# Designing a minibinder against an N-acetyltransferase domain-containing protein

Target sequence: MEISDNGFIFSDDVQKLNLTAIHHYLSTQSYWAKEIPIATVARSIENSLCFGIYKDTVQVGFARWITDKATFAYLADVYVEEPFRNQGLSKKLMSLMLFHPDLQGLRRYMLATVDAHGLYEQFGFKPIENPERLMGVVIKDAYLTKGQED

Starting binder: GIMTLAEAQAAAERLERAGETYAARFVRLAIALHADSSGGRVDEAEYSLELSPDGRHYALVIRPASGSEPSVFRTPGNREEFERLKRLMQ

Predicted complex (target, then binder):
Amino acid sequence: MEISDNGFIFSDDVQKLNLTAIHHYLSTQSYWAKEIPIATVARSIENSLCFGIYKDTVQVGFARWITDKATFAYLADVYVEEPFRNQGLSKKLMSLMLFHPDLQGLRRYMLATVDAHGLYEQFGFKPIENPERLMGVVIKDAYLTKGQED
Amino acid sequence: GIMTLAEAQAAAERLERAGETYAARFVRLAIALHADSSGGRVDEAEYSLELSPDGRHYALVIRPASGSEPSVFRTPGNREEFERLKRLMQ
């Protein structure tokens, strides 16, 4: 799936992804993935359905679906570079991704967000019913090297 | 063939009635997203369904009358599917 419209390209083509740019954003600018190793980013991409947003030859946005393409999809690592925000790119990206053939007919679509609830509610996302049924373990400082914790 | 906006919308309805639900929704989505990108204005444009050179995608191509760069909305498909969709859109 690939869209060319209004000077932007939206694409699921893994060969268009700029690993260096994605890693730079996640490791240095994101609040959730600071210090993530580039090899970890590469492995996550290899095992996910990914989308890029492009202006000319430059990647300006990214999203990653952790999915079996049959029952479940979790949306992760969504970003648009700051100069390109507030142009409706995230909403357009969501419309296109949720229409992707491999994301049709799943039983569950999930995400976590700190401050983008208004965006995702437009696509039918709601707070999880009975949230106490979701259990997890969080590994604090997963990307810190040994000796930096002191 | 080349279509007006109204003809493309009517073609999507024919596709849906024929059971081509994904293709009908794809055409409608492409029209809606293009309209949003144009600030909600509906400029005169030519609409066409086209097969990619590799035969692995079909696209709704929107060519503005202004001469601005065309918008291209591609989704996976093949030549047999494309030819079927074209017949149903007539």

Every structure and binding effect described here is computed rather than measured, so even the plausible ones remain predictions.

## Aromatic and polar contacts along helix 2 and strand 3

If F26L+F73Y is applied to the binder, predicted binding falls far below that of the parent, the best design so far and here the starting binder. In helix 2, L26 still touches target F99, as the larger phenylalanine did. In strand 3, Y73 keeps the contact with target I3 but loses the one with D5. Binder R25 gains a hydrogen bond to target Q104, while binder Y22 and H34 lose theirs to the target's F99 backbone and D5. These modest substitutions seem to unsettle both parts of the site.

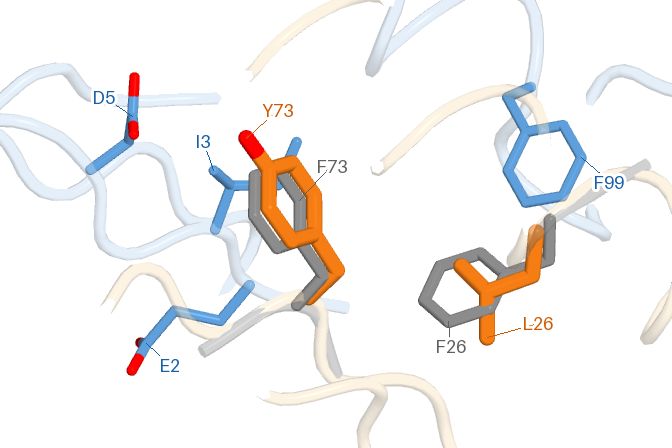
F26L+F73Y near target E2, I3, D5 and F99, with old side chains gray, new ones orange and target residues blue. Throughout, dashed lines are the polar contacts of just the one model drawn; some don't hold up in repeat predictions, and the text doesn't count them.

The S37K+F73W mutant probably binds much worse than the parent, according to the prediction. The small S37 of helix 2 hydrogen-bonds to both target D5 and K92, which carry opposite charges. Lysine makes a salt bridge with D5 but brings a positive charge close to K92. W73 touches target I3 without D5, and binder H34 loses its bond to D5. The new salt bridge apparently cannot pay for these changes.

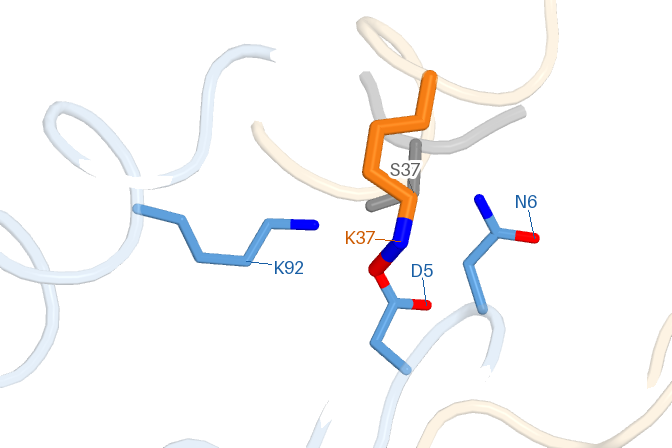
S37K beside target D5, N6 and K92.

For Y22V+F26L+V72F+R74V, the prediction is far weaker binding. No reliable complex emerges, so we can only reason from the parent. There, Y22 and F26 lie against target F99, while the backbones of V72 and R74 pair with target S4 and E2. Valine can supply neither the side-chain hydrogen bond of Y22 nor the salt bridge from R74 to target E2.

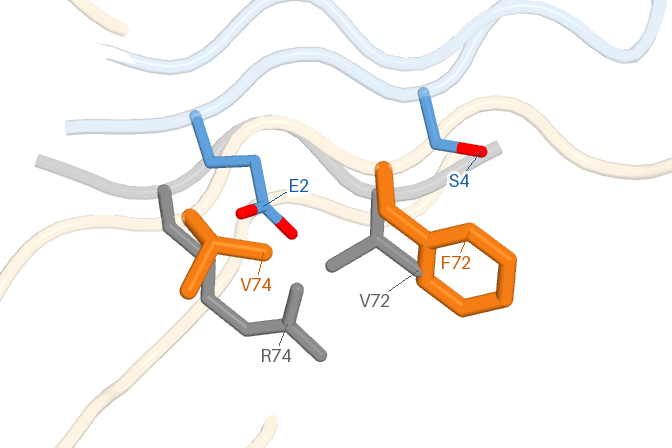
V72F and R74V with target E2 and S4.

With F26V+S37N, the modelled interaction is badly undermined. N37 preserves the hydrogen bonds to target D5 and K92, though it loses touch with N6. The short V26 hardly reaches target F99. Binder H34 and F73 also let go of target D5, and L33 of target S95. Keeping the hydrogen bonds at position 37 is thus no guarantee when the surrounding fit loosens.

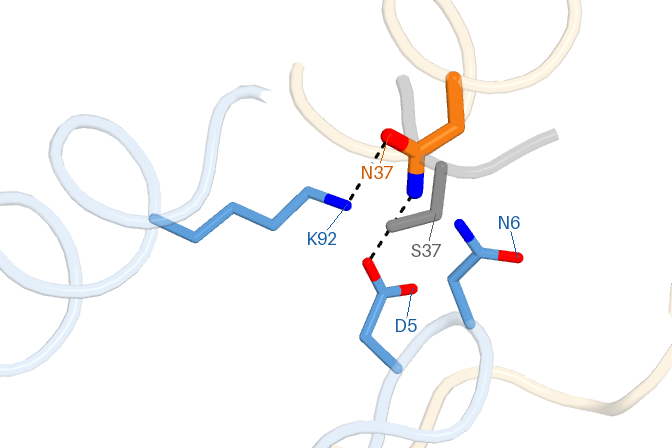
S37N among target D5, N6 and K92.

Applying R25Y+F26V+S37D+S71D is expected to lower binding sharply. The mutant has no dependable docked structure. In the parent, R25 and F26 rest on target F99, and both S37 and S71 hydrogen-bond to target D5. Turning those serines into aspartates would surround an acidic residue with more negative charge, a plausible penalty on top of the lost ring at position 26.

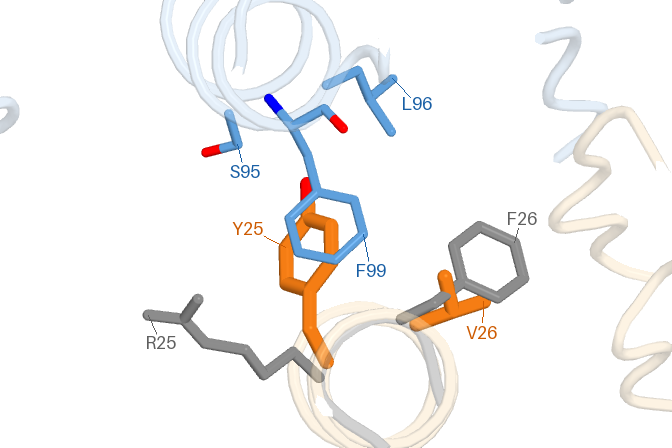
R25Y and F26V, laid onto the parent's pose, near target S95, L96 and F99.

The L29A+R74F mutant is likely, by calculation, to bind far worse. Its placement on the target is uncertain. Alanine shortens a helix 2 side chain that lay against target F99, and phenylalanine removes the charge that paired with target E2. Either loss could matter.

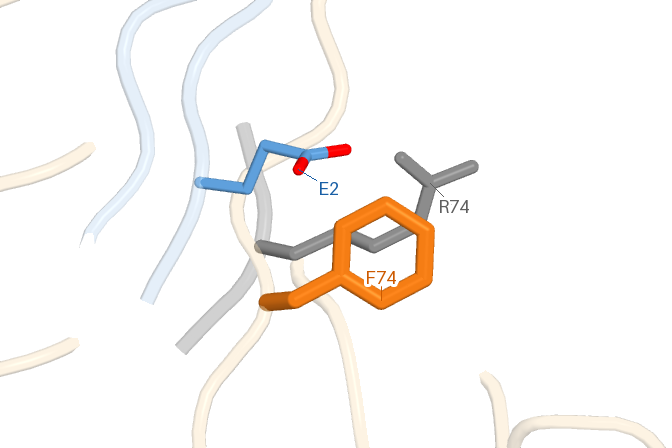
R74F next to target E2.

Here is the prediction for Y22D+F26I: it binds much worse. Y22 covered target F99 and P101 and hydrogen-bonded to the F99 backbone, whereas D22 only grazes F99. I26 maintains its contact with that ring. Binder D36 picks up a salt bridge with target K91, and R25 a hydrogen bond to target Q104, but H34 and F73 separate from target D5. A short, charged residue looks like a poor cover for this nonpolar patch.

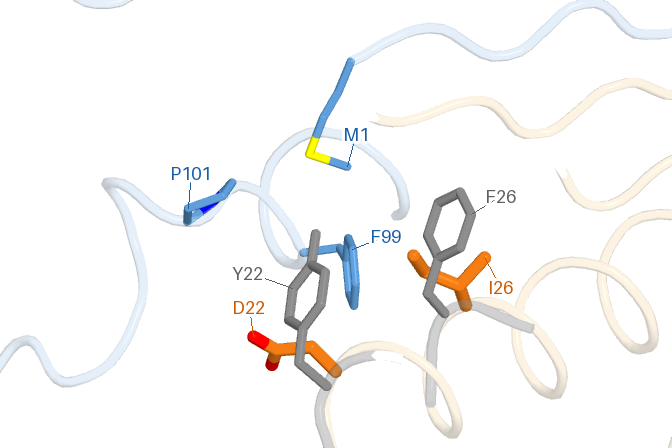
Y22D+F26I near target M1, F99 and P101.

Y22R+F73S severely undermines the predicted interaction. No trustworthy binding arrangement is found. The pair removes an aromatic ring from each part of the site, one over target F99 and P101 and the other over target I3 and D5. Flexible arginine and tiny serine presumably cannot replace those broad surfaces.

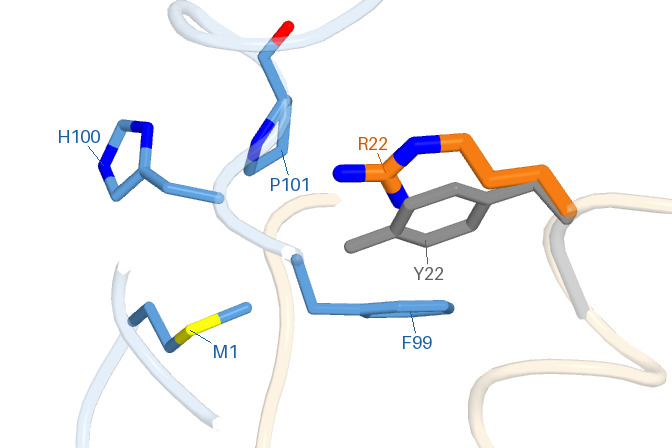
Y22R, overlaid on the parent's pose, with target M1, F99, H100 and P101.

## The end of strand 3 and the middle of helix 2

If the binder carries F26H+R74Q+T75F+P76L, computed binding drops steeply. H26 still meets target F99, with a more polar ring. Q74 retains the backbone bond to target E2 but gives up the salt bridge. T75 brushed target M1 and P101, yet the larger F75 finds no stable contact. L76 keeps proline's contact with target P101 and loses M1. Added bulk does not become added packing here, although no single edit can be blamed.

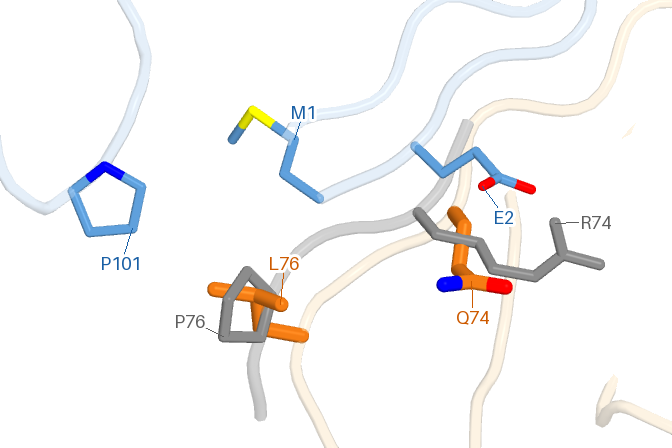
R74Q and P76L with target M1, E2 and P101.

The S37D+F73Y mutant probably binds worse, in the model. D37 forms a salt bridge with target K92 but sits near the like charge of target D5, mirroring the earlier problem with lysine. Y73 touches target I3 and D5 and adds a hydrogen bond to D5, while binder H34 loses its own. A charge of either sign at position 37 appears to meet one attractive neighbor and one repulsive neighbor.

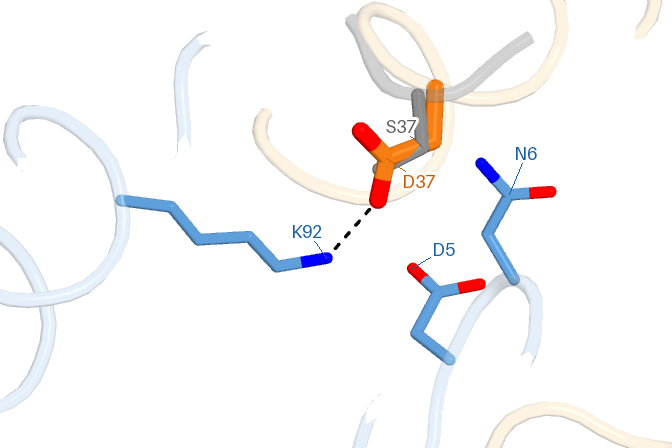
S37D near target D5, N6 and K92.

As for R25I+L33A, predicted binding is far poorer. The calculation cannot settle on a complex. In the parent, R25 lies against target F99, and L33 against K92 and S95 on the target's helix. Alanine would leave much of the leucine's space empty, and branched isoleucine may not reproduce arginine's reach.

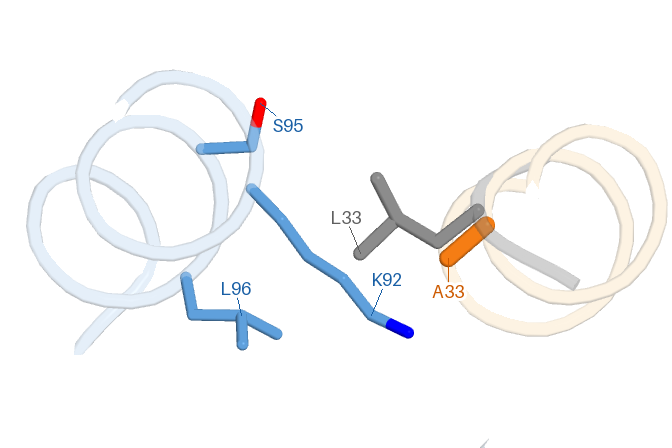
L33A, placed on the parent's pose, facing target K92, S95 and L96.

Under Y22I+L29M+S71N+V72T, the computed interaction is greatly weakened. There is no reliable structure to inspect. The first two edits reshape the cover over target F99 and remove the tyrosine hydroxyl. The others alter the serine bonded to target D5 and the valine whose backbone pairs with target S4. Threonine could keep that pairing, but the contacts cannot tell us what goes wrong.

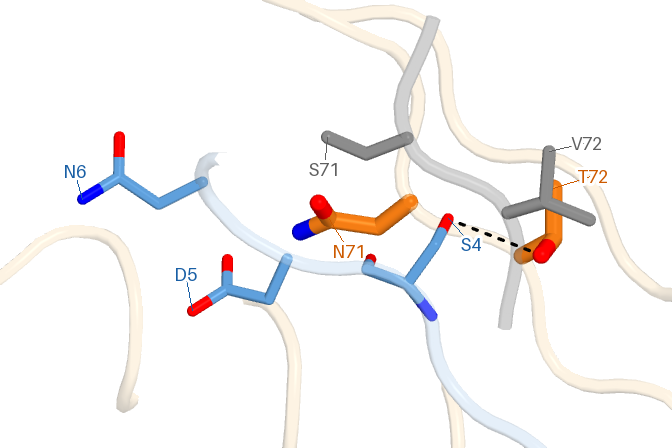
S71N and V72T alongside target S4, D5 and N6.

Introducing L29M+S37R+R74F+P76K should, by prediction, reduce binding greatly. Again the docking is unresolved. Arginine at 37 would bring a positive charge toward target K92, and F74 cannot form a salt bridge with target E2. Meanwhile M29 changes the surface offered to target F99, and K76 puts a charge where proline met the nonpolar target M1 and P101.

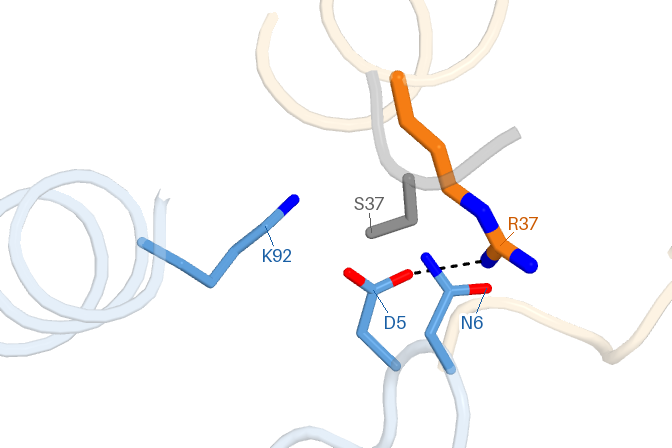
S37R with target D5, N6 and K92.

The F26I+F73V mutant is modelled as a probable weaker binder. I26 leaves target F99 and only skims M1, and binder Y22 no longer rests against F99 either. V73 holds target I3 but not D5. New contacts, including binder L33 with target I3 and E69 with the target G7 backbone, suggest that the binder shifts around the smaller side chains without making up the loss.

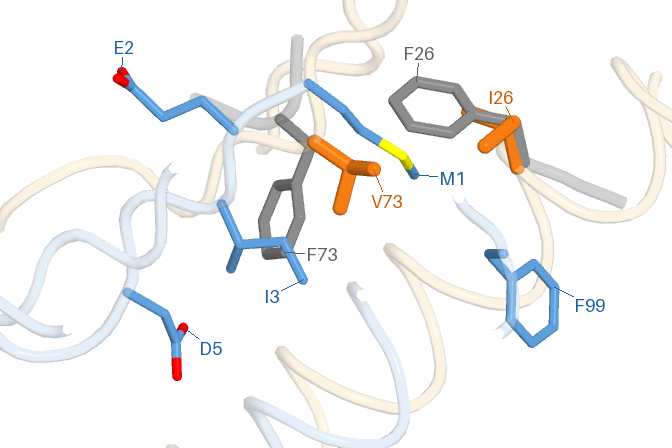
F26I+F73V near target M1, E2, I3, D5 and F99.

The forecast for R25Q+L33Y is much weaker binding. Q25 still touches target F99. Y33 keeps leucine's contacts with target K92 and S95, reaches I3 and hydrogen-bonds to the K92 backbone. However, binder Y22 and H34 lose their hydrogen bonds to the target's F99 backbone and D5. The larger ring may gain local contacts at the cost of displacing the helix.

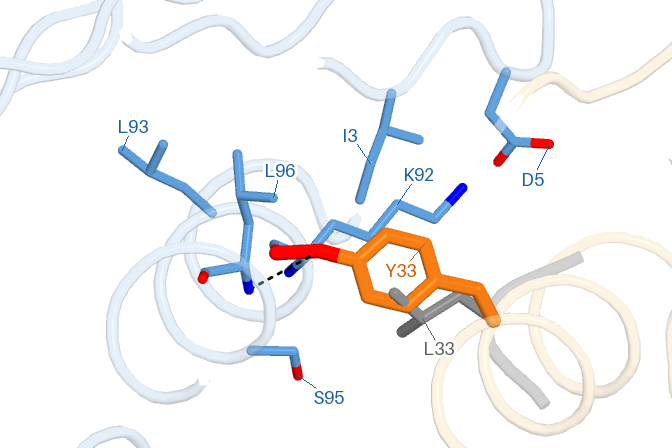
L33Y among target I3, D5, K92, L93, S95 and L96.

## The paired strands and their neighbors

With R25K+V72Y+R74Q+T75M, the predicted interaction is reinforced. K25 preserves the contact with target F99. Y72 keeps the backbone pairing with target S4 and now lays its side chain against that residue too. Where T75 only brushed the target, the long, flexible M75 nestles against target M1, F99 and P101. Binder Y22 also reaches target Q104. Q74 loses the salt bridge to target E2 but keeps the backbone bond. The added packing plausibly outweighs that loss, though the edits are not tested separately. This mutant becomes the parent, carrying all four edits forward.

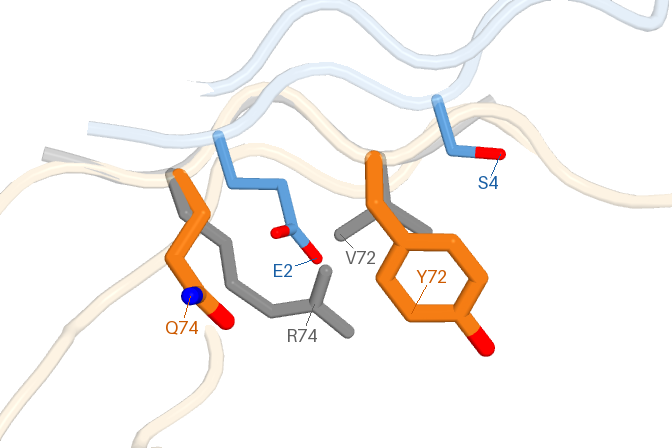
V72Y and R74Q opposite target E2 and S4.

If Q74R+K86R is applied to this new parent, predicted binding goes up. The restored R74 adds side-chain packing and a salt bridge with target E2 to the existing backbone bond. Position 86, in binder helix 3, has no lasting target contact as either lysine or arginine. The recovered charge pair is the visible change, but an indirect effect of R86 cannot be excluded. Both edits are kept, and this mutant is now the parent.

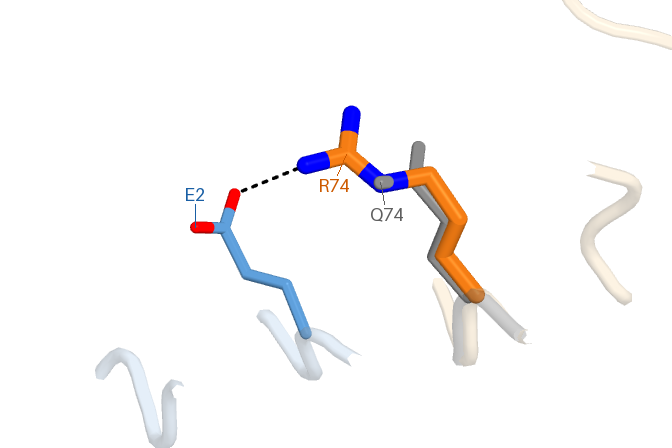
Q74R beside target E2.

The Y22A+L33E+Y72F+M75I mutant probably binds far worse than that parent, on the computed evidence. It yields no dependable complex. A22 removes the ring over target F99, and E33 places a charge where leucine now meets target K92, S95 and L96. F72 lacks the hydroxyl that lets the parent's Y72 hydrogen-bond to target E2, and the shorter I75 may fail to span target M1, F99 and P101.

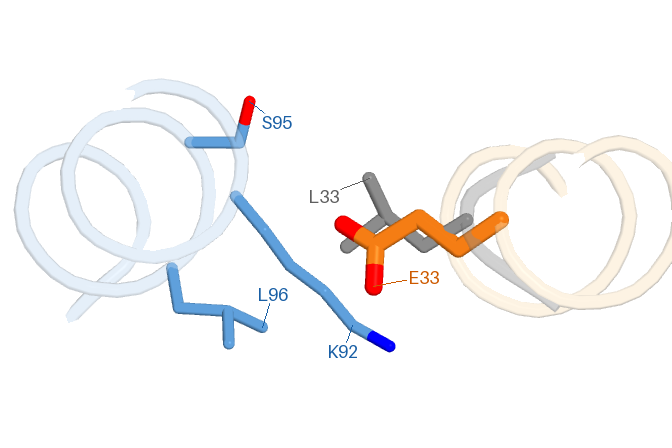
L33E, superimposed on the parent's pose, near target K92, S95 and L96.

## What the target wants from a binder

The best design overall is the Q74R+K86R mutant, which differs from the start by R25K+V72Y+T75M+K86R. It is predicted to bind better than the starting binder, and its interface is modelled with confidence.

Final binder: GIMTLAEAQAAAERLERAGETYAAKFVRLAIALHADSSGGRVDEAEYSLELSPDGRHYALVIRPASGSEPSYFRMPGNREEFERLRRLMQ

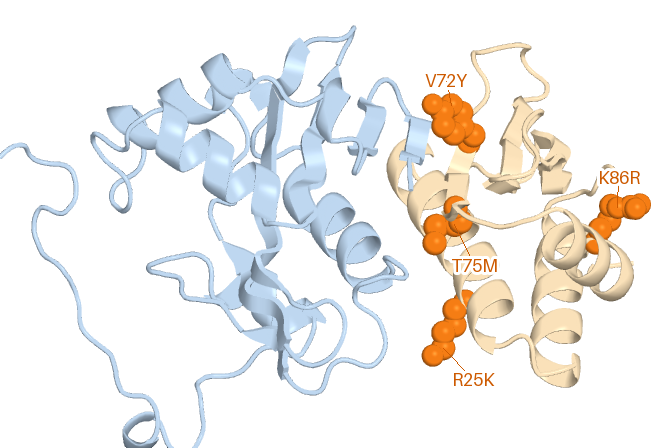
The final complex, with the target pale blue, the binder pale orange and side chains that differ from the start shown as orange spheres.

Because every mutant combines edits, the preferences at single positions are inferences. Around target F99, the predictions favor a broad, largely nonpolar cover: binder Y22 with its hydrogen bond to the backbone, aromatic F26, L29, and a long lysine or arginine at 25. Methionine at 75 extends that cover toward target M1 and P101, with P76 alongside. Leucine at 33 suits the target helix at K92, S95 and L96.

Along the target's first strand, the predictions favor backbone pairing through binder positions 72 and 74, supported by side chains: tyrosine at 72 against target S4 and E2, phenylalanine at 73 over I3 and D5, and arginine at 74 opposite E2. Target D5 is best served by the binder's polar H34, S37 and S71, with the small, neutral S37 also bonding to target K92.

The predictions argue against shrinking or replacing the rings at binder positions 22, 26 and 73, putting a charge at 37, or making 33 much smaller, bulkier or charged. A new hydrogen bond or salt bridge is a poor bargain in these models when it disturbs the existing fit around target F99 and D5.